# Substitutions in a minibinder against a Segatella copri glycosyltransferase

The binder covers a largely helical surface of a glycosyltransferase family 4 protein from Segatella copri. This surface combines the C-terminal helix of the sequence shown, where hydrophobic side chains lie beside acidic ones, with a smaller patch nearer the N-terminus.

Target sequence: MKYVKREDVFVFPTFYHNERFPLVLLEAMQHHLPCISTTEGGIPGIIDDKETGFLIEKHDFHTLADKLEYFIEHPEESKRMGGNGYRKFQDKFTLRKFEESMVDILNDCFNG

Starting binder, 84 residues in four helices: QSEQDRFVARFAANQRDPRKYQDPIRRAVERGAGPEAVIEIVARPMRREVEEMRRSGEPVPEGAEELIDAFPRRLVRRWRARQQ

The predicted pose of the binder on its target:
Amino acid sequence: MKYVKREDVFVFPTFYHNERFPLVLLEAMQHHLPCISTTEGGIPGIIDDKETGFLIEKHDFHTLADKLEYFIEHPEESKRMGGNGYRKFQDKFTLRKFEESMVDILNDCFNG
Amino acid sequence: QSEQDRFVARFAANQRDPRKYQDPIRRAVERGAGPEAVIEIVARPMRREVEEMRRSGEPVPEGAEELIDAFPRRLVRRWRARQQ
């Protein structure tokens, strides 16, 4: 598995369809890093394009370079998108939130 | 704790797909099952994921196998407490 980690961004460009849900993106979100990755598999459920990072097409190295330059030119956007990613992680991907949502599903199935 | 969060994240991301939890649980309820039937429905995808991680060489997050045992039971306990 290949990725690039800079102080301002985490890049997981995925050139193959071998991962359904790359956990390394979630680690980056926990550390307030915006992510750049592709539209493959479950990644669009993790990254909110232009809000927590950027979704790019597989093998689109020109767009990748543009987004890396964007974060160099706009360090405040790295902080903003990293903060958004951290909040998304806290709201959607923690054990506590998963458990709360599962109790709601049980309630709907048994009482609904 | 953060290791367990990493492990559950993929299930959390997909839990609103009714094919993952809602449909299997509803079918079990329709057949007269009680809440303990939920334990296997919740645990099986987690066990399958650990097996897939091992097969692919992906590191298994610390605490994942403990969670497979504990989380479905805790889920049922919490749901029961809510019914009072």

Each mutant is made from the best design so far, called the parent sequence, and compared with it. All structures and binding effects, however plausible, are computed rather than measured.

## F11V/L75K

Predicted binding is far weaker with F11V/L75K, and the pair is discarded. In the parent sequence, Phe11 in helix 1 rests on target Phe98, and Leu75 in helix 4 on target Met102. The mutant cannot be placed reliably, so its contacts are unknown. Shrinking one hydrophobic side chain and giving the other a charge could each be costly.

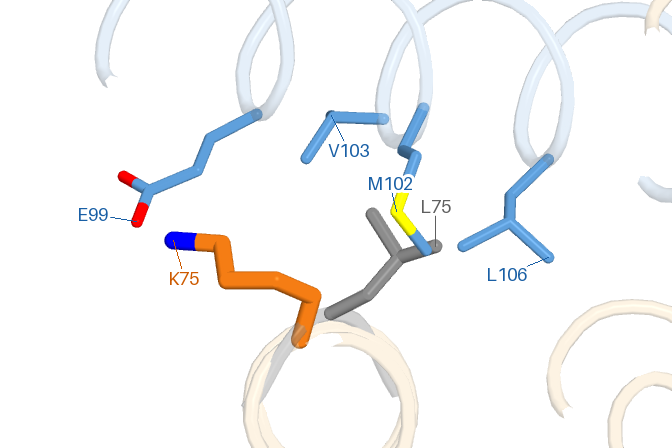
L75K with target Glu99, Met102, Val103 and Leu106; close-ups show the old side chain in gray, the new in orange and target residues in blue. These views use one predicted model apiece and draw its polar contacts as dashes; the text goes by what most predictions agree on, which may be fewer bonds.

## P61Y

Computed binding goes up with P61Y, which is carried forward. Neither proline nor tyrosine at this loop position touches the target consistently. Elsewhere, binder Arg6 gains contact with target Leu26 and a hydrogen bond to Gln30, while binder Ala9 meets target Phe21. The benefit may therefore be indirect, through the seating of helix 1.

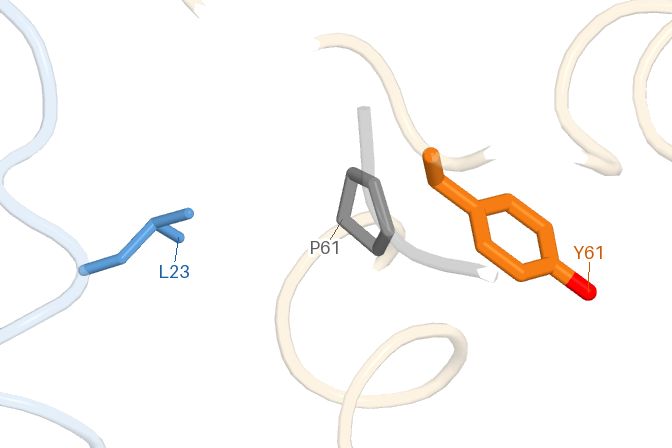
P61Y, shown with target Leu23.

## E49V

E49V leaves predicted binding about the same and is not kept. Glu49 in helix 3 of the binder forms a salt bridge with target Arg20, whereas valine makes no lasting contact. Binder Arg6 gains packing against target Gln30. The bridge seems to add little, as is common for charge pairs exposed to water.

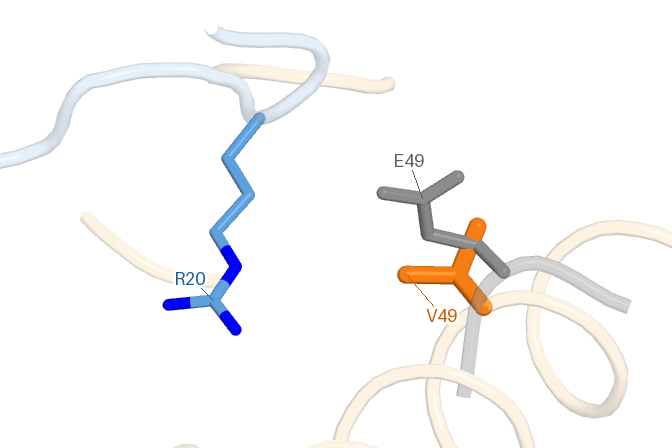
E49V, shown with target Arg20.

## D5Q/R78K

The D5Q/R78K mutant scores below the parent sequence. Asp5 in helix 1 lies against target Phe89 and Thr94 and accepts a hydrogen bond from the Leu95 backbone. The longer, neutral glutamine loses that bond and only grazes the site, and binder Gln4 and Arg6 also lose contacts. Lys78 in helix 4 preserves the salt bridge to target Glu99, making D5Q the likelier cause, though neither is tested alone.

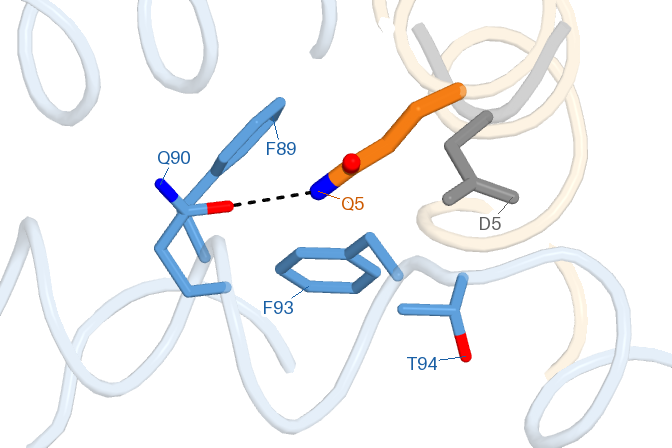
D5Q with target Phe89, Phe93 and Thr94, the old binder overlaid on the new pose.

## Q22F/F71I

With Q22F/F71I, predicted binding is stronger, and both substitutions enter the parent sequence. Gln22 in helix 2 scarcely reaches the target, while phenylalanine lies against target Ile105, Asp108 and Cys109. In helix 4, Phe71 touches target Leu95, Phe98 and Glu99, of which isoleucine retains only Leu95. Binder Ser2 and Gln15 gain hydrogen bonds, while some packing on target Phe93 and Leu95 is lost. The new ring plausibly buries more hydrophobic surface, but the two contributions cannot be separated.

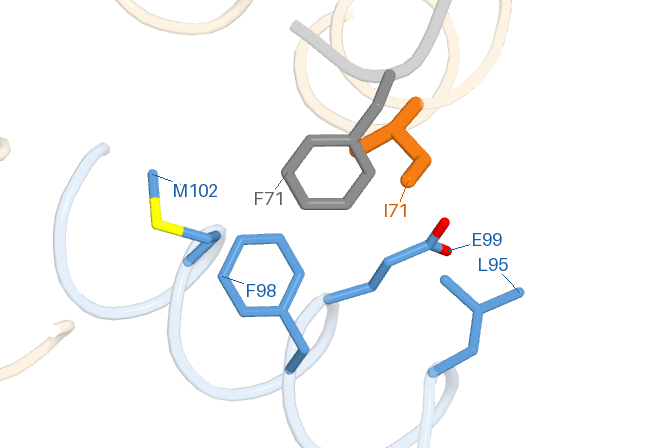
F71I with target Leu95, Phe98, Glu99 and Met102.

## S2D

S2D scores above the parent sequence and replaces it. Ser2, at the start of helix 1, hydrogen-bonds to target Gln30, which aspartate only brushes. However, binder Arg6 gains a salt bridge to target Glu27, and binder Tyr21 settles against target Phe98. A negative charge often stabilizes the N-terminal end of a helix, which may outweigh the lost bond.

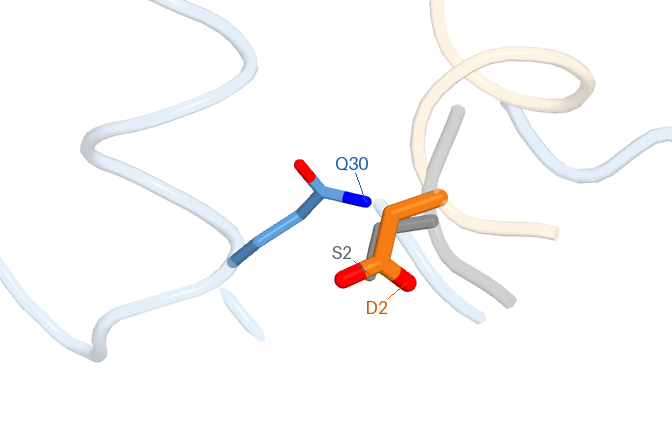
S2D, shown with target Gln30.

## V38M

Computed binding goes down with V38M. Both valine and methionine at this helix 3 position contact target Leu106 and Phe110. Some contacts appear elsewhere, but binder Arg6, Tyr21 and Phe22 lose interactions with target Glu27, Phe98 and Asp108, respectively. The longer side chain may shift the binder at a site that valine already fills.

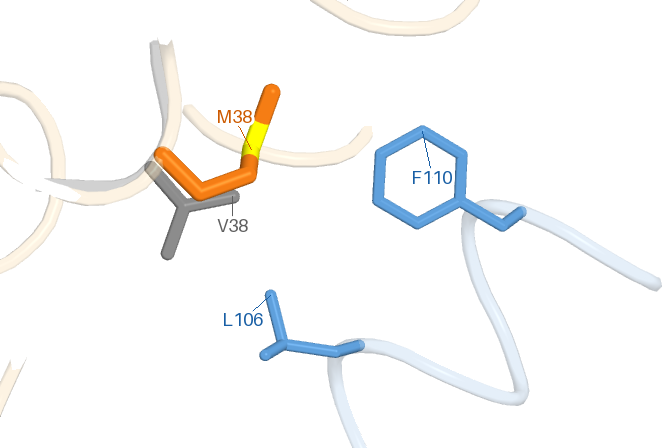
V38M with target Leu106 and Phe110.

## R26L

The R26L mutant scores about level with the parent sequence, which stays in place. Arg26 in helix 2 touches target Cys109 and hydrogen-bonds to its backbone; leucine keeps only the packing. Binder Val29 gains contact with that cysteine, and binder Phe22 loses target Asp108. The hydrogen bond appears dispensable, or is offset by the added packing.

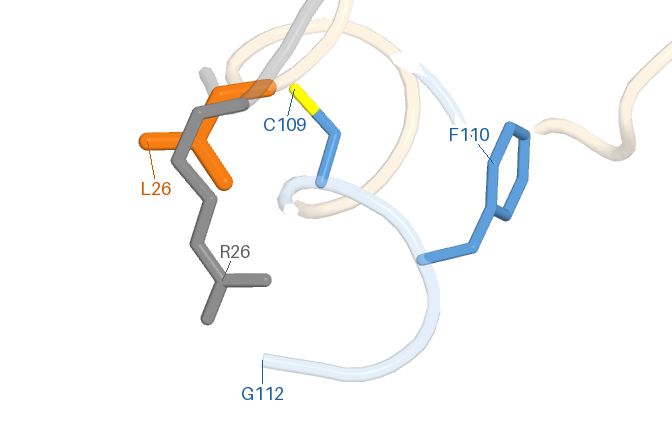
R26L with target Cys109, Phe110 and Gly112.

## V8Y/A13Q

V8Y/A13Q makes predicted binding much weaker. In helix 1, Tyr8 retains valine's contacts with target Leu95 and Phe98. Gln13 retains alanine's contact with target Phe21 and adds packing and a backbone hydrogen bond at Arg20. Between them, however, binder Ala9 loses target Phe21 and Leu26, and binder Phe11 loses target Phe98. Extra bulk at either position may pry this close-fitting helix away.

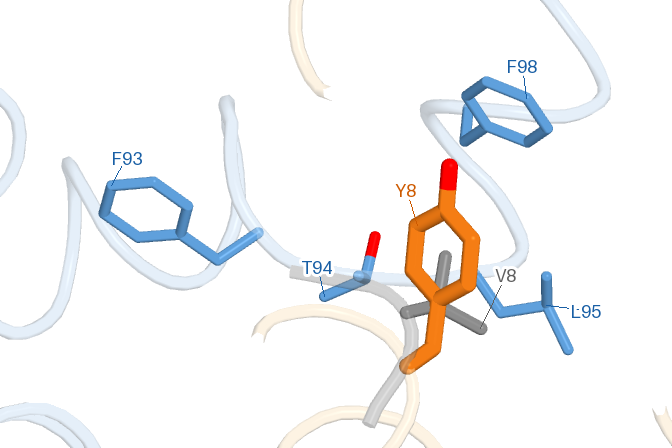
V8Y with target Phe93, Thr94, Leu95 and Phe98.

## M46Q

Computed binding goes down sharply with M46Q. Met46 in helix 3 reaches target Phe98, while glutamine has no stable partner on the target. Helix 1 also rearranges, gaining some contacts but losing those of Asp5 with target Phe89, Thr94 and Leu95. A polar amide probably fits poorly where methionine both meets the aromatic ring and may support the binder's core.

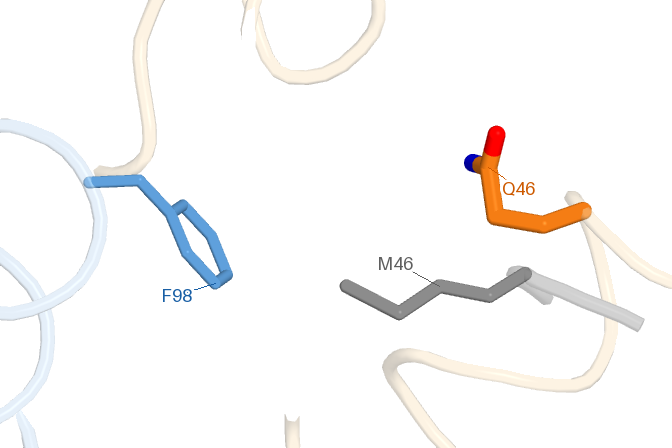
M46Q, shown with target Phe98.

## Q15W

Q15W scores below the parent sequence. Gln15, in the loop after helix 1, hydrogen-bonds to the backbone of target Phe98 and lies against Phe98 and Met102. Tryptophan instead contacts Ser101 and Ile105, farther along the target helix. Its larger surface apparently does not make up for glutamine's combination of polar and packing contacts.

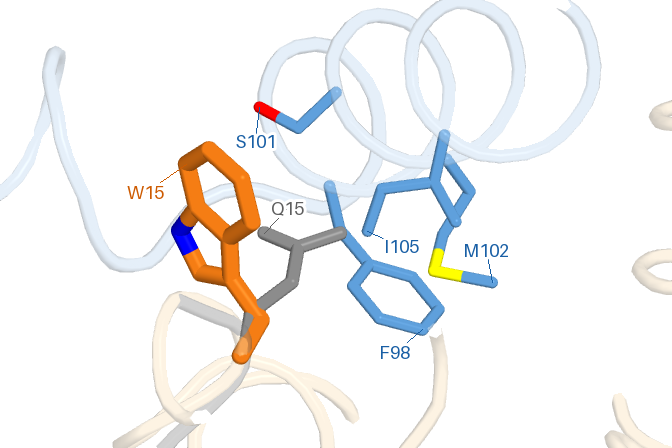
Q15W with target Phe98, Ser101, Met102 and Ile105.

## R78F

Predicted binding is far weaker for R78F. Arg78 in helix 4 pairs with target Glu99 and touches Val103. Phenylalanine keeps the Val103 contact but cannot form the salt bridge, and binder Arg26 also loses its bond to target Cys109. This suggests that positive charge matters along the acidic edge of the target helix.

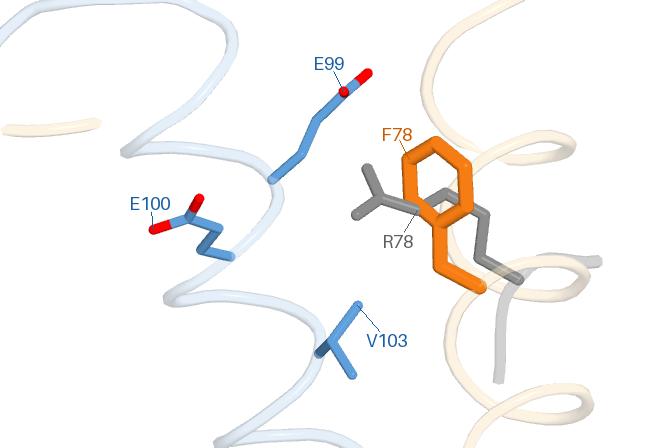
R78F with target Glu99, Glu100 and Val103.

## R82Y

Computed binding is essentially unchanged by R82Y, which is not adopted. Near the end of helix 4, arginine's salt bridge to target Asp104 gives way to tyrosine packing against target Leu106, Asn107 and Phe110, with a hydrogen bond to Asn107. Binder Arg6 loses its salt bridge, and binder Ala9 loses target Phe21. The gains and losses seem to cancel.

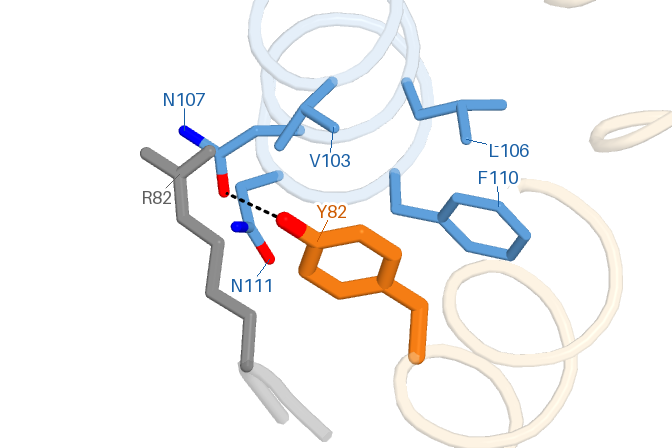
R82Y with target Leu106, Asn107 and Phe110, the old binder overlaid on the new pose.

## R10N

The R10N mutant scores far below the parent sequence. Arg10 in helix 1 rests on target Phe21, close to the like charge of target Arg20. Asparagine removes that potential repulsion and touches target Leu23 instead. Binder Pro18 moves onto the target, while binder Asp5 loses its packing and hydrogen bond. The long arginine side chain may help set the pose despite its charged neighbor.

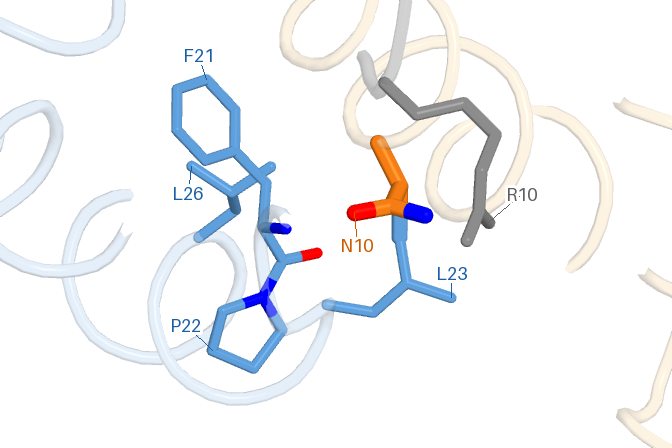
R10N with target Phe21, Leu23 and Leu26, the old binder overlaid on the new pose.

## V42L

With V42L, computed binding goes down. Valine and leucine at this helix 3 position both make only marginal contact with target Met102, so direct contacts do not explain the result. Binder Tyr21 loses target Phe98 and binder Val38 loses target Leu106, hinting that leucine disturbs the surrounding packing.

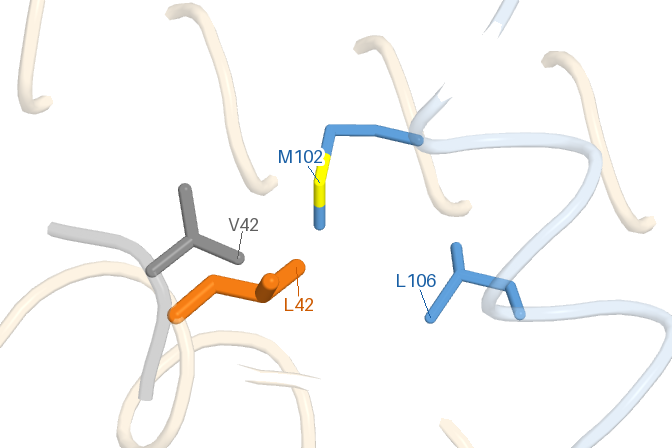
V42L with target Met102 and Leu106.

## D2E/V8I

Predicted binding is weaker with D2E/V8I, although both helix 1 positions gain contacts. Glu2 packs against target Gln30 and forms a backbone hydrogen bond with it, where aspartate hardly touches. Ile8 adds target Thr94 to valine's contacts with Leu95 and Phe98. These contacts do not account for the decline; crowding at position 8 or a less stable helix start is possible.

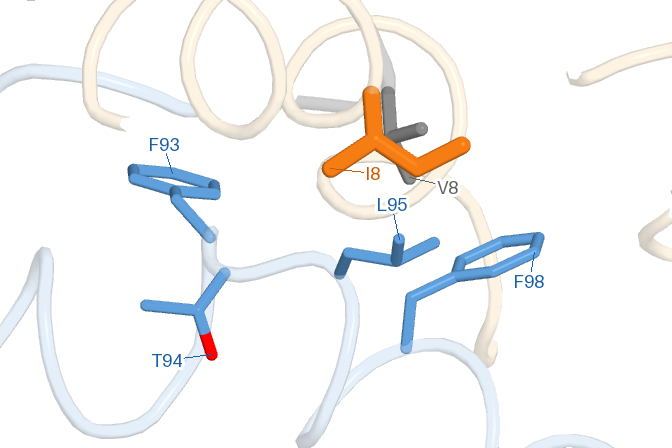
V8I with target Phe93, Thr94, Leu95 and Phe98.

## Q15P/P35D

Computed binding goes down steeply for Q15P/P35D. Proline at loop position 15 cannot donate glutamine's hydrogen bond to target Phe98 and only skims the surface. In helix 3, Pro35 sits against target Phe110, a contact that aspartate loses. Binder Arg16 gains a salt bridge to target Asp104, but binder Phe22 and Val38 lose hydrophobic contacts. Either substitution could be responsible.

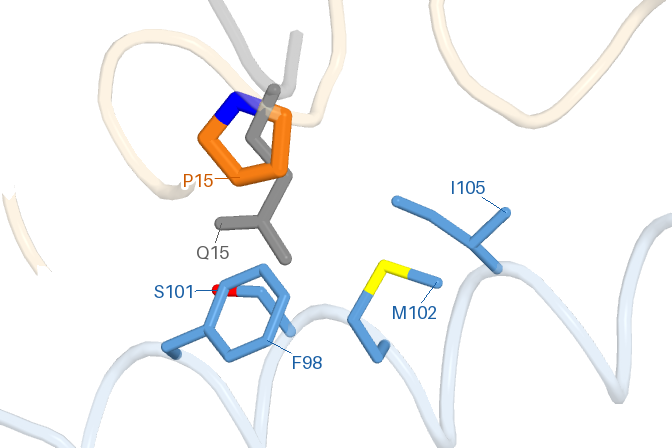
Q15P with target Phe98, Ser101, Met102 and Ile105.

## S2D/Q22F/P61Y/F71I

The best design carries S2D/Q22F/P61Y/F71I. Its predicted binding is far stronger than that of the starting binder, and its interface is modelled with confidence.

Final sequence: QDEQDRFVARFAANQRDPRKYFDPIRRAVERGAGPEAVIEIVARPMRREVEEMRRSGEPVYEGAEELIDAIPRRLVRRWRARQQ

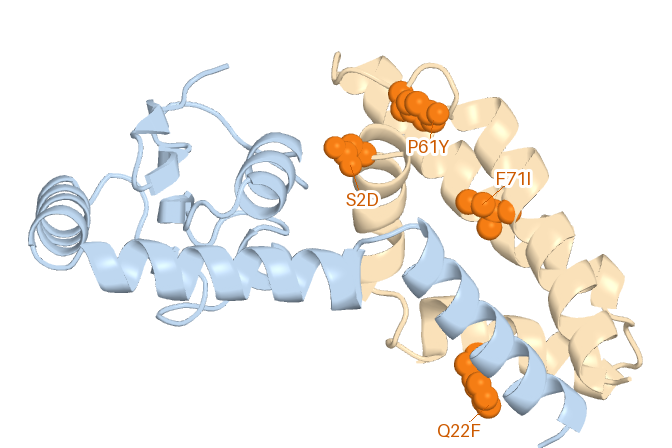
The final complex, with the target in pale blue, the binder in pale orange and side chains that differ from the start as orange spheres.

The predictions favor a binder that covers the target's hydrophobic strip from Leu95 to Phe110 with nonpolar side chains. Binder Val8, Phe11, Tyr21, Met46, Ile71 and Leu75 cover the Leu95 to Met102 portion, and binder Phe22, Ile25, Pro35, Val38 and Trp79 cover the rest. Helix 1 appears to need small residues at positions 8, 9 and 13, with the long Arg10 against target Phe21.

The favored polar anchors are binder Asp5 and Gln15, which bond to the target backbone, and a positive side chain at position 78 facing target Glu99. Binder Asp2 and Tyr61 help with little or no direct contact, while positions 26, 49 and 82 tolerate the replacements tried.

The predictions disfavor extra bulk at binder positions 15, 38 and 42, and probably at 8, which changes only alongside other positions. They also argue against putting polar residues into the hydrophobic contacts, and against adding contacts at the expense of the close fit of helix 1.